Designing a nanobody against a DUF4222 domain-containing protein

A loop glutamate stands out in the site considered here, on a DUF4222 domain-containing protein. In the starting model, the nanobody meets this one residue with a salt bridge, hydrogen bonds and an aromatic ring. All structures and binding outcomes below are computed predictions, not measurements.

The target sequence is: MFVLIQRGQSFVDANNYPVEVCKITLTQVIFRRLDGRTRTASISAFNAEFERIDHNELHMIKAEIEKEKHIASLRKMRRTSIN

The starting nanobody is: EVQLVESGGGLVQPGGSLRLSCAASGFTLSDYSMSWVRQAPGKGLEWIGRIFKSGITLYNPSLKSLVTISRDNSKNTLYLQMNSLRAEDTATYYCARIGVRDIGGVIYFSDGMAYWGQGTTVTVSS

Predicted structure:
Amino acid sequence: MFVLIQRGQSFVDANNYPVEVCKITLTQVIFRRLDGRTRTASISAFNAEFERIDHNELHMIKAEIEKEKHIASLRKMRRTSIN
Amino acid sequence: EVQLVESGGGLVQPGGSLRLSCAASGFTLSDYSMSWVRQAPGKGLEWIGRIFKSGITLYNPSLKSLVTISRDNSKNTLYLQMNSLRAEDTATYYCARIGVRDIGGVIYFSDGMAYWGQGTTVTVSS
């Protein structure tokens, strides 16, 4: 079963970062990243770069992103620079 | 046309390891997201994990420490490495392609796994 790109669907970019489709026009996809910033791409560019995910996958990816942010924060607190 | 053939199943002792293969033909494996699923006798389908076109993997949290998905693009083959096998891992294992279809220049997305292999059976028994 196949469906068109629709408002409310979730996708990931090539780095597995999630976005949500906000609006589709005849030629463009308007989507939002997790930080709330919106972006616009042509439909052909969106299809070439982004990949559909379902709700469970989105949940898992969000959990991994939060885990990585926490780890990065701990590493930053411990890191020392030596010239 | 599009074909997925799983292999590498068989009888294995508890605690053992096994690598399953999924040979793809009729398409370039790295152009599509791929998944592994399994079905134990008398049970429903259980999702194991997905490898995205980028090569990034996502796993069922309950299986994450036991499985690894990889691919070899030169052989157009997807792999599932399973470790520390238990009796409850006895199942038929399938690979599947996440569907995307271009019909008349319009791109359609599948809501699931569009193409499936025949499966390979793994039996974990002493």

Numbering is sequential along each chain, with no antibody scheme, and residues belong to the binder unless marked as the target's. The glutamate, target E51, pairs with R50, forms hydrogen bonds with S33 and the backbone of K53, and lies against F52. Along a target helix, W47, L58 and P61 gather around target M60, while K64 pairs with target E64. Each step makes one or more swaps in the parent sequence, meaning the best design so far, and is compared with it.

Step 1 makes V100A/D102T in CDR3, and predicted affinity rises. Position 100 has no lasting target contact as valine or alanine. At 102, an unengaged aspartate becomes a threonine that grazes target N47. So light a contact explains little, and neither swap can be credited alone. Both enter the parent sequence.

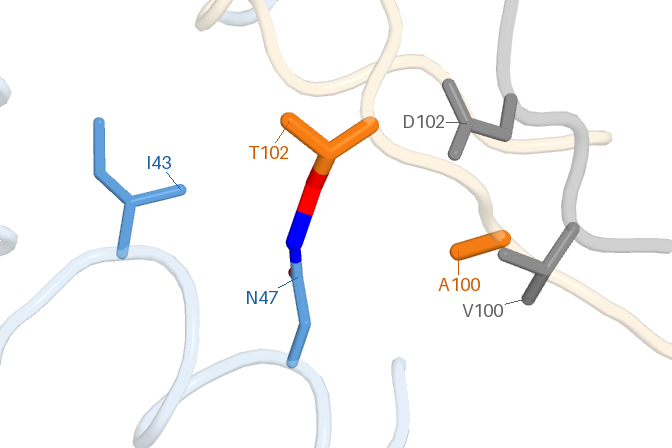
V100A/D102T is shown near target I43 and N47, with old side chains gray, new ones orange and target residues blue. In every panel, a dashed line is a polar contact in that particular model; the text follows the consensus of the predictions, so the two can differ.

Step 2, F52M in CDR2, is predicted to be strongly deleterious. The phenylalanine sits among target V12, N16, E51 and I53, whereas the methionine variant cannot be placed reliably on the target. Methionine is also hydrophobic, so this patch probably needs the flat, rigid shape of the ring as well as its nonpolar surface. F52 stays.

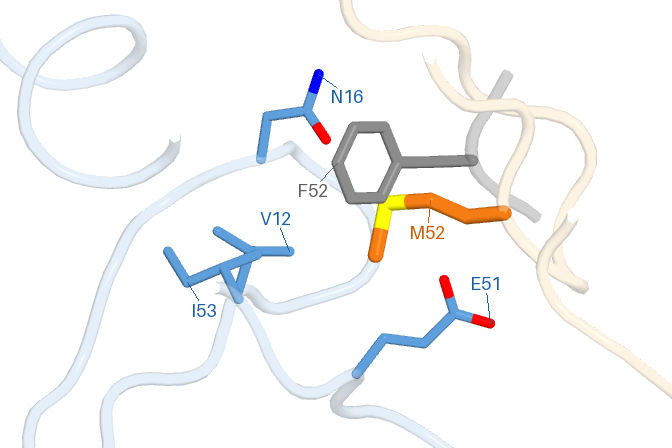
F52M is shown with target V12, N16, E51 and I53.

Step 3 is A114D in CDR3, which is expected to help. Neither side chain holds a contact with the target, but elsewhere in the loop F109 now rests against target F11. The aspartate may act indirectly, by changing how CDR3 sits. It is carried forward.

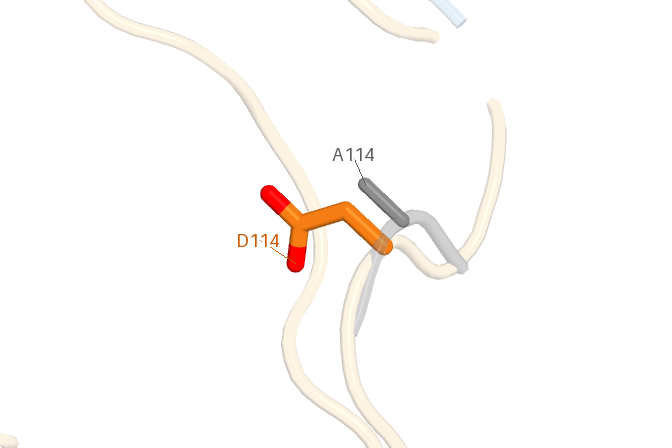
A114D is shown, with no target residue close enough to draw.

In step 4, F52E/I56S/D111Q, predicted affinity falls sharply. In the parent, F52 fills its patch, I56 lies along target N15 and N16, and D111 forms a salt bridge with target R52. The variant has no dependable pose and is dropped. A carboxylate beside target E51 is a plausible problem, though the other swaps also remove packing surface and a charge partner.

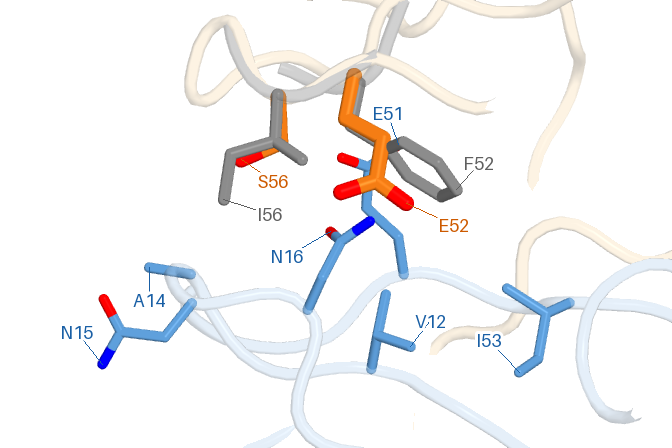
F52E/I56S is overlaid on the earlier pose beside target V12, N15, N16, E51 and I53.

Step 5, I56T/I98N/A100V, is inferior by the score. Threonine trades the isoleucine's packing against target N15 and N16 for a hydrogen bond to target N16, and the T57 backbone gains one too. Position 98 remains out of contact, and position 100 brushes target F2 either way. New hydrogen bonds need not bring a net gain, since polar groups give up water to make them. The parent stands.

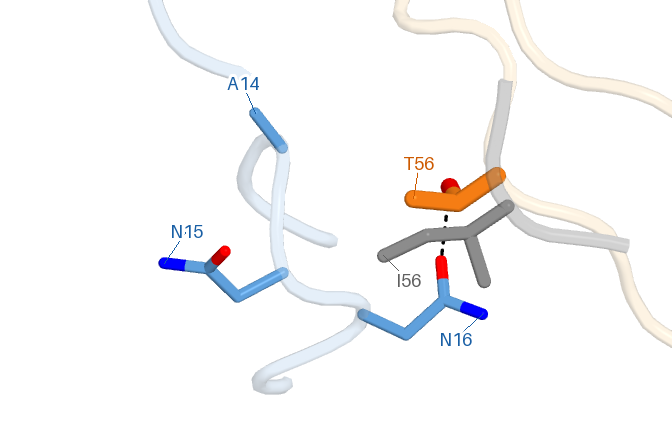
I56T is shown with target A14, N15 and N16.

Step 6 brings R50Y/S54R to CDR2 and is expected to hurt badly. R50 normally bridges target E51 and E57 and donates a hydrogen bond to the backbone of target R52, while S54 fits against target A14. Tyrosine cannot supply the charge, and arginine may be too bulky at 54. No convincing complex emerges, and neither swap is kept.

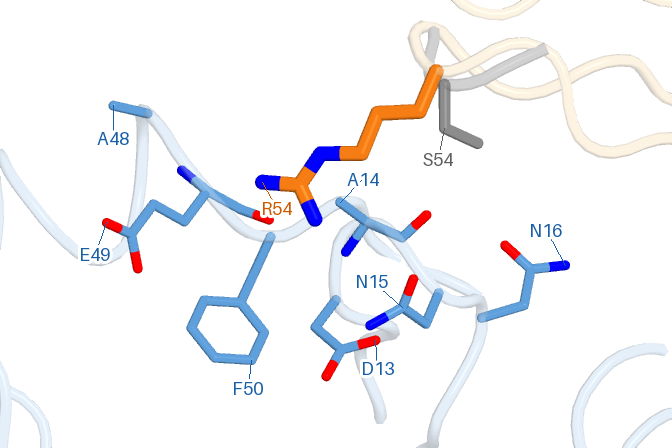
S54R is overlaid on the earlier pose among target residues including D13, A14, N16 and E49.

With F52E/I56S/G99Y in step 7, predicted affinity drops steeply. The side chains that cover the patch around target N16 are again replaced, and the binder finds no reliable placement. G99 in CDR3 has no regular target contact to lose. The pair shared with step 4 is the likely cause, although a tyrosine in place of glycine could also distort the loop.

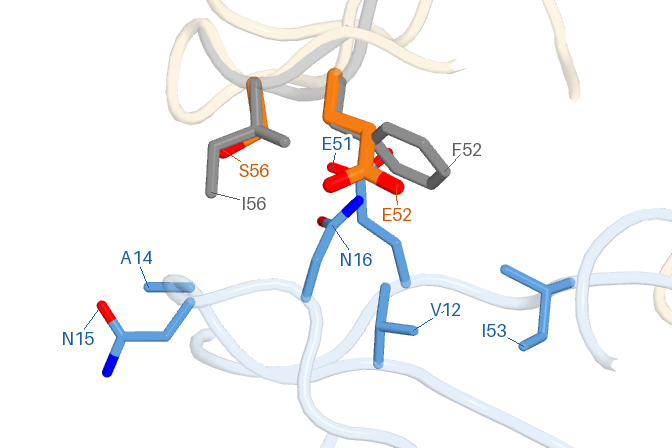
F52E/I56S is laid onto the earlier pose with target V12, A14, N15, N16, E51 and I53.

Step 8, F52S/D111Y, is far inferior by the score. Serine is too small to span target V12 and I53 as the ring does, and tyrosine cannot reproduce the D111 salt bridge to target R52. The binding mode becomes uncertain. Given step 2, losing the ring may be enough to account for this.

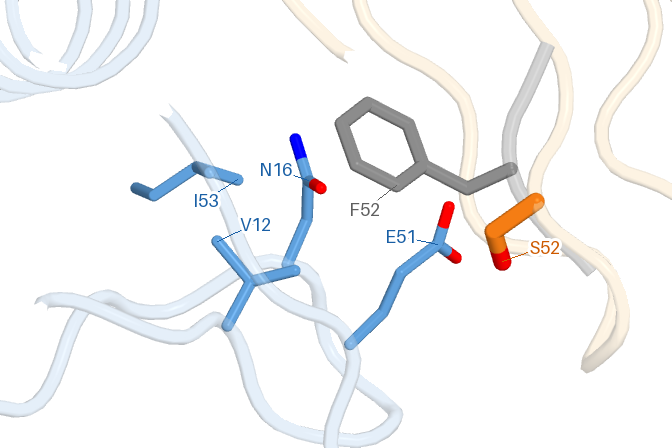
F52S is shown beside target V12, N16, E51 and I53.

Step 9 combines R50K/A100Y/S110R and is predicted to be highly deleterious. Lysine keeps the salt bridge to target E57 but loses both target E51 and the backbone of target R52. This illustrates how arginine's broad guanidinium group can serve more partners than a single amine. Y100 and R110 also give up faint contacts at the target's N terminus, so the blame may be shared.

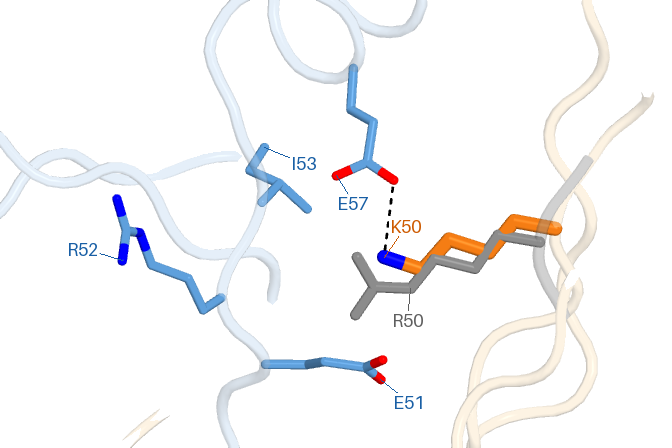
R50K is shown with target E51, R52, I53 and E57.

Step 10, I56L/F109T, is expected to hurt. Leucine reaches target N16 but no longer target N15. Nearby, F52 loses its contact with target N16, and S54 leaves target A14 to hydrogen-bond with that asparagine. In CDR3, T109 keeps the backbone hydrogen bond to target V3 and the contact with target F11, but lacks the ring's reach to target I5 and N47. Thinner packing at either site could explain the result, and the parent is unchanged.

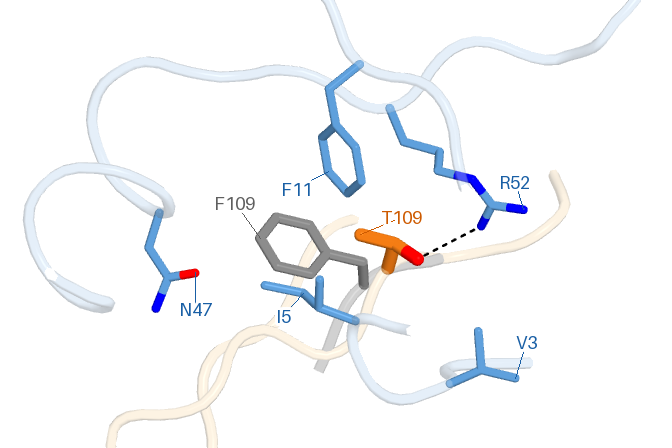
F109T is shown with target V3, I5, F11, N47 and R52.

Step 11 makes L58H/Y108L/S110Y, and predicted affinity falls a long way. In the parent, L58 lies on the helix at target E57, M60 and I61, Y108 covers target F2 and L4, and S110 skims target M1 and F2. Polar histidine may suit that largely nonpolar stretch of helix poorly, but the variant yields no trustworthy pose and the three effects cannot be separated.

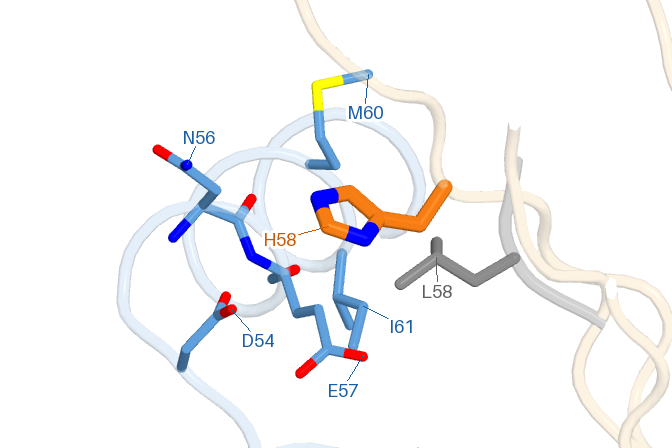
L58H is shown with target D54, N56, E57, M60 and I61.

Step 12, S33H/R50H/L58R, is predicted to be severely deleterious. It alters two partners of target E51, S33 in CDR1 and R50, and puts a charge where leucine meets target M60 and I61. Histidine is shorter than arginine and mostly uncharged, so it is unlikely to sustain the salt bridges. The complex cannot be modelled with confidence.

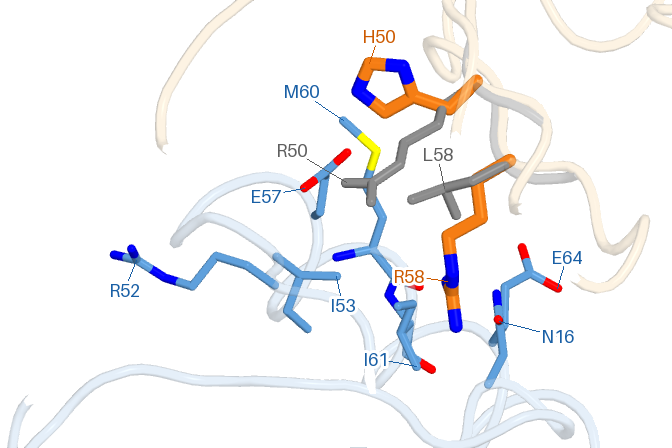
R50H/L58R is overlaid on the earlier pose near target R52, I53, E57, M60 and I61.

Step 13 is A100V alone, and it is predicted to be neutral. Both side chains just reach target F2. The D111 salt bridge to target R52 disappears at no evident cost, which suggests that it is dispensable. The result also hints that position 100 matters little in steps 1 and 5. The parent sequence keeps alanine.

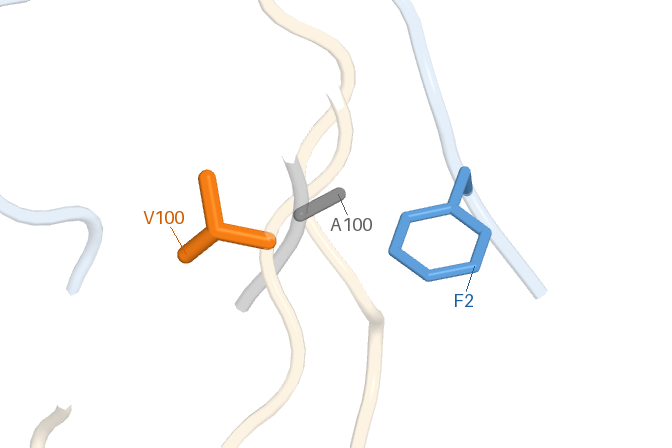
A100V is shown next to target F2.

Step 14, I56T/T57P/A100V, lowers predicted affinity. T56 packs against target N16 but lets go of target N15, position 57 has no stable contact before or after, and position 100 still brushes target F2. Lost contact with target N15 recurs from steps 5 and 10, suggesting that isoleucine fits best, although proline may also strain the CDR2 backbone.

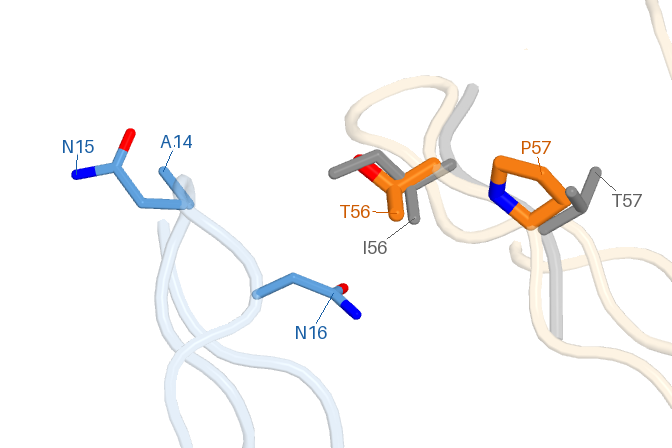
I56T/T57P is shown with target A14, N15 and N16.

Step 15, F52W/K53H/T102P, is expected to hurt greatly. F52 and K53 both lie against target E51 in the parent, where T102 now has no persistent contact. The variant settles into no clear pose. Tryptophan may be too large for the phenylalanine's patch, though the accompanying swaps leave that open.

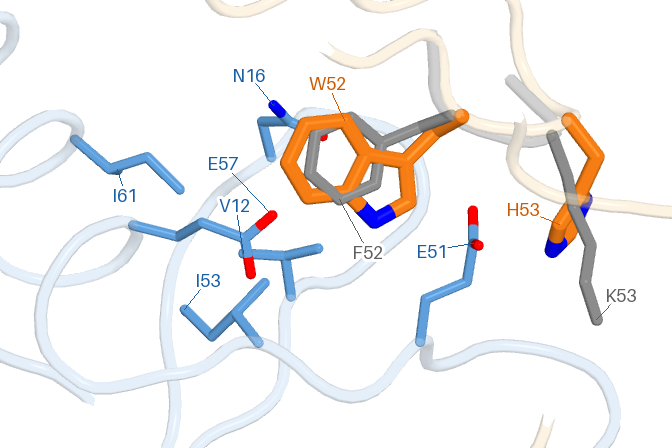
F52W/K53H is overlaid on the earlier pose near target V12, N16, E51 and I53.

Step 16 tries S54D/I107A/Y108A, which is much inferior by the score. The alanines strip away side chains that meet target N47, from I107, and target F2 and L4, from Y108. Aspartate brings a negative charge to the contact with target A14, near target D13. Repulsion, lost packing or both could explain why no credible complex forms.

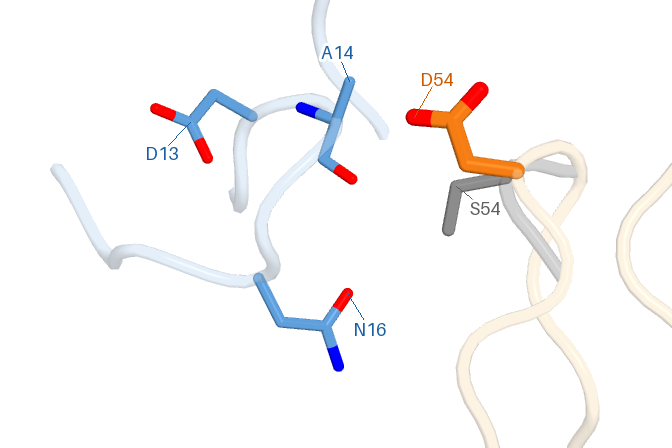
S54D is overlaid on the earlier pose beside target D13, A14 and N16.

Step 17, Y59V/T102D/V106P, is predicted to be beneficial. Position 59 still only grazes target M60, the restored D102 lightly touches target L4, and P106 gives up the valine's slight contact with that same leucine. The pose shifts, with I107 leaving target N47 and Y108 leaving target F2 and L4. These contacts do not explain the gain, though proline may favor a useful loop shape. All three swaps join the parent sequence.

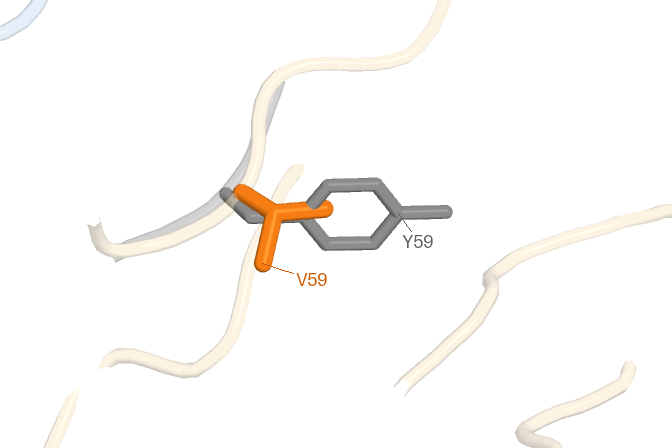
Y59V is shown, with no target residue near enough to draw.

Step 18 makes R101Y in CDR3, and predicted affinity falls sharply. The arginine lies against target R52 and forms salt bridges with target D54 and E57. With tyrosine the pose shifts, and the ring meets target Y17 and I65 instead. This lone swap suggests that pairing with the acidic patch helps hold the nanobody in position. R101 stays.

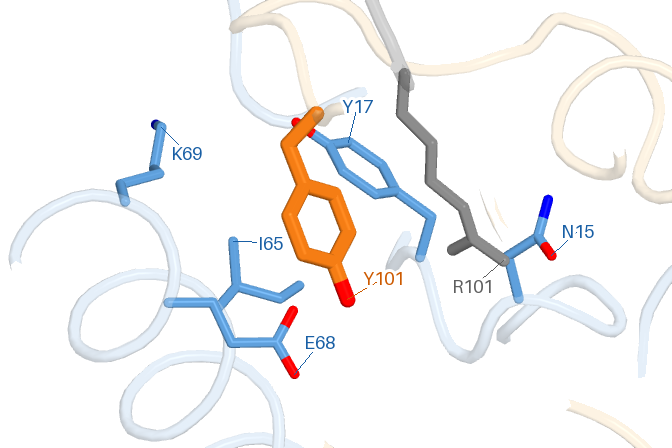
R101Y is shown in the new pose with target N15, Y17, I65, E68 and K69.

The best design overall comes from step 17 and differs from the start by Y59V/V100A/V106P/A114D. It is far superior to the start by the score, and its interface is predicted with moderate confidence.

Its sequence is: EVQLVESGGGLVQPGGSLRLSCAASGFTLSDYSMSWVRQAPGKGLEWIGRIFKSGITLVNPSLKSLVTISRDNSKNTLYLQMNSLRAEDTATYYCARIGARDIGGPIYFSDGMDYWGQGTTVTVSS

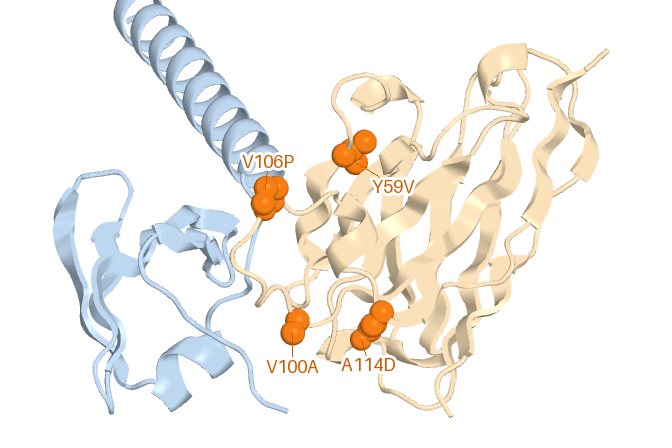
The final complex is shown with the target pale blue, the binder pale orange and the side chains that differ from the start as orange spheres.

The predictions favor a binder that meets this target's acidic residues with arginines, R50 for target E51 and E57 and R101 for target D54 and E57, and that sets F52 against target V12, N16, E51 and I53. Single swaps support F52 and R101, while the case for R50 rests on combined ones. With the same caution, the predictions favor isoleucine at 56, leucine at 58 against the helix, small neutral serines at 33 and 54, and phenylalanine at 109.

The changes to avoid are replacing the ring at 52, exchanging either arginine, and putting charge or polarity at 56 and 58. Even conservative swaps appear among the predicted losses. The predicted gains come from positions with little or no direct contact, namely aspartate at 114 and the grouped swaps that bring in V59, A100 and P106, with the central contacts left intact.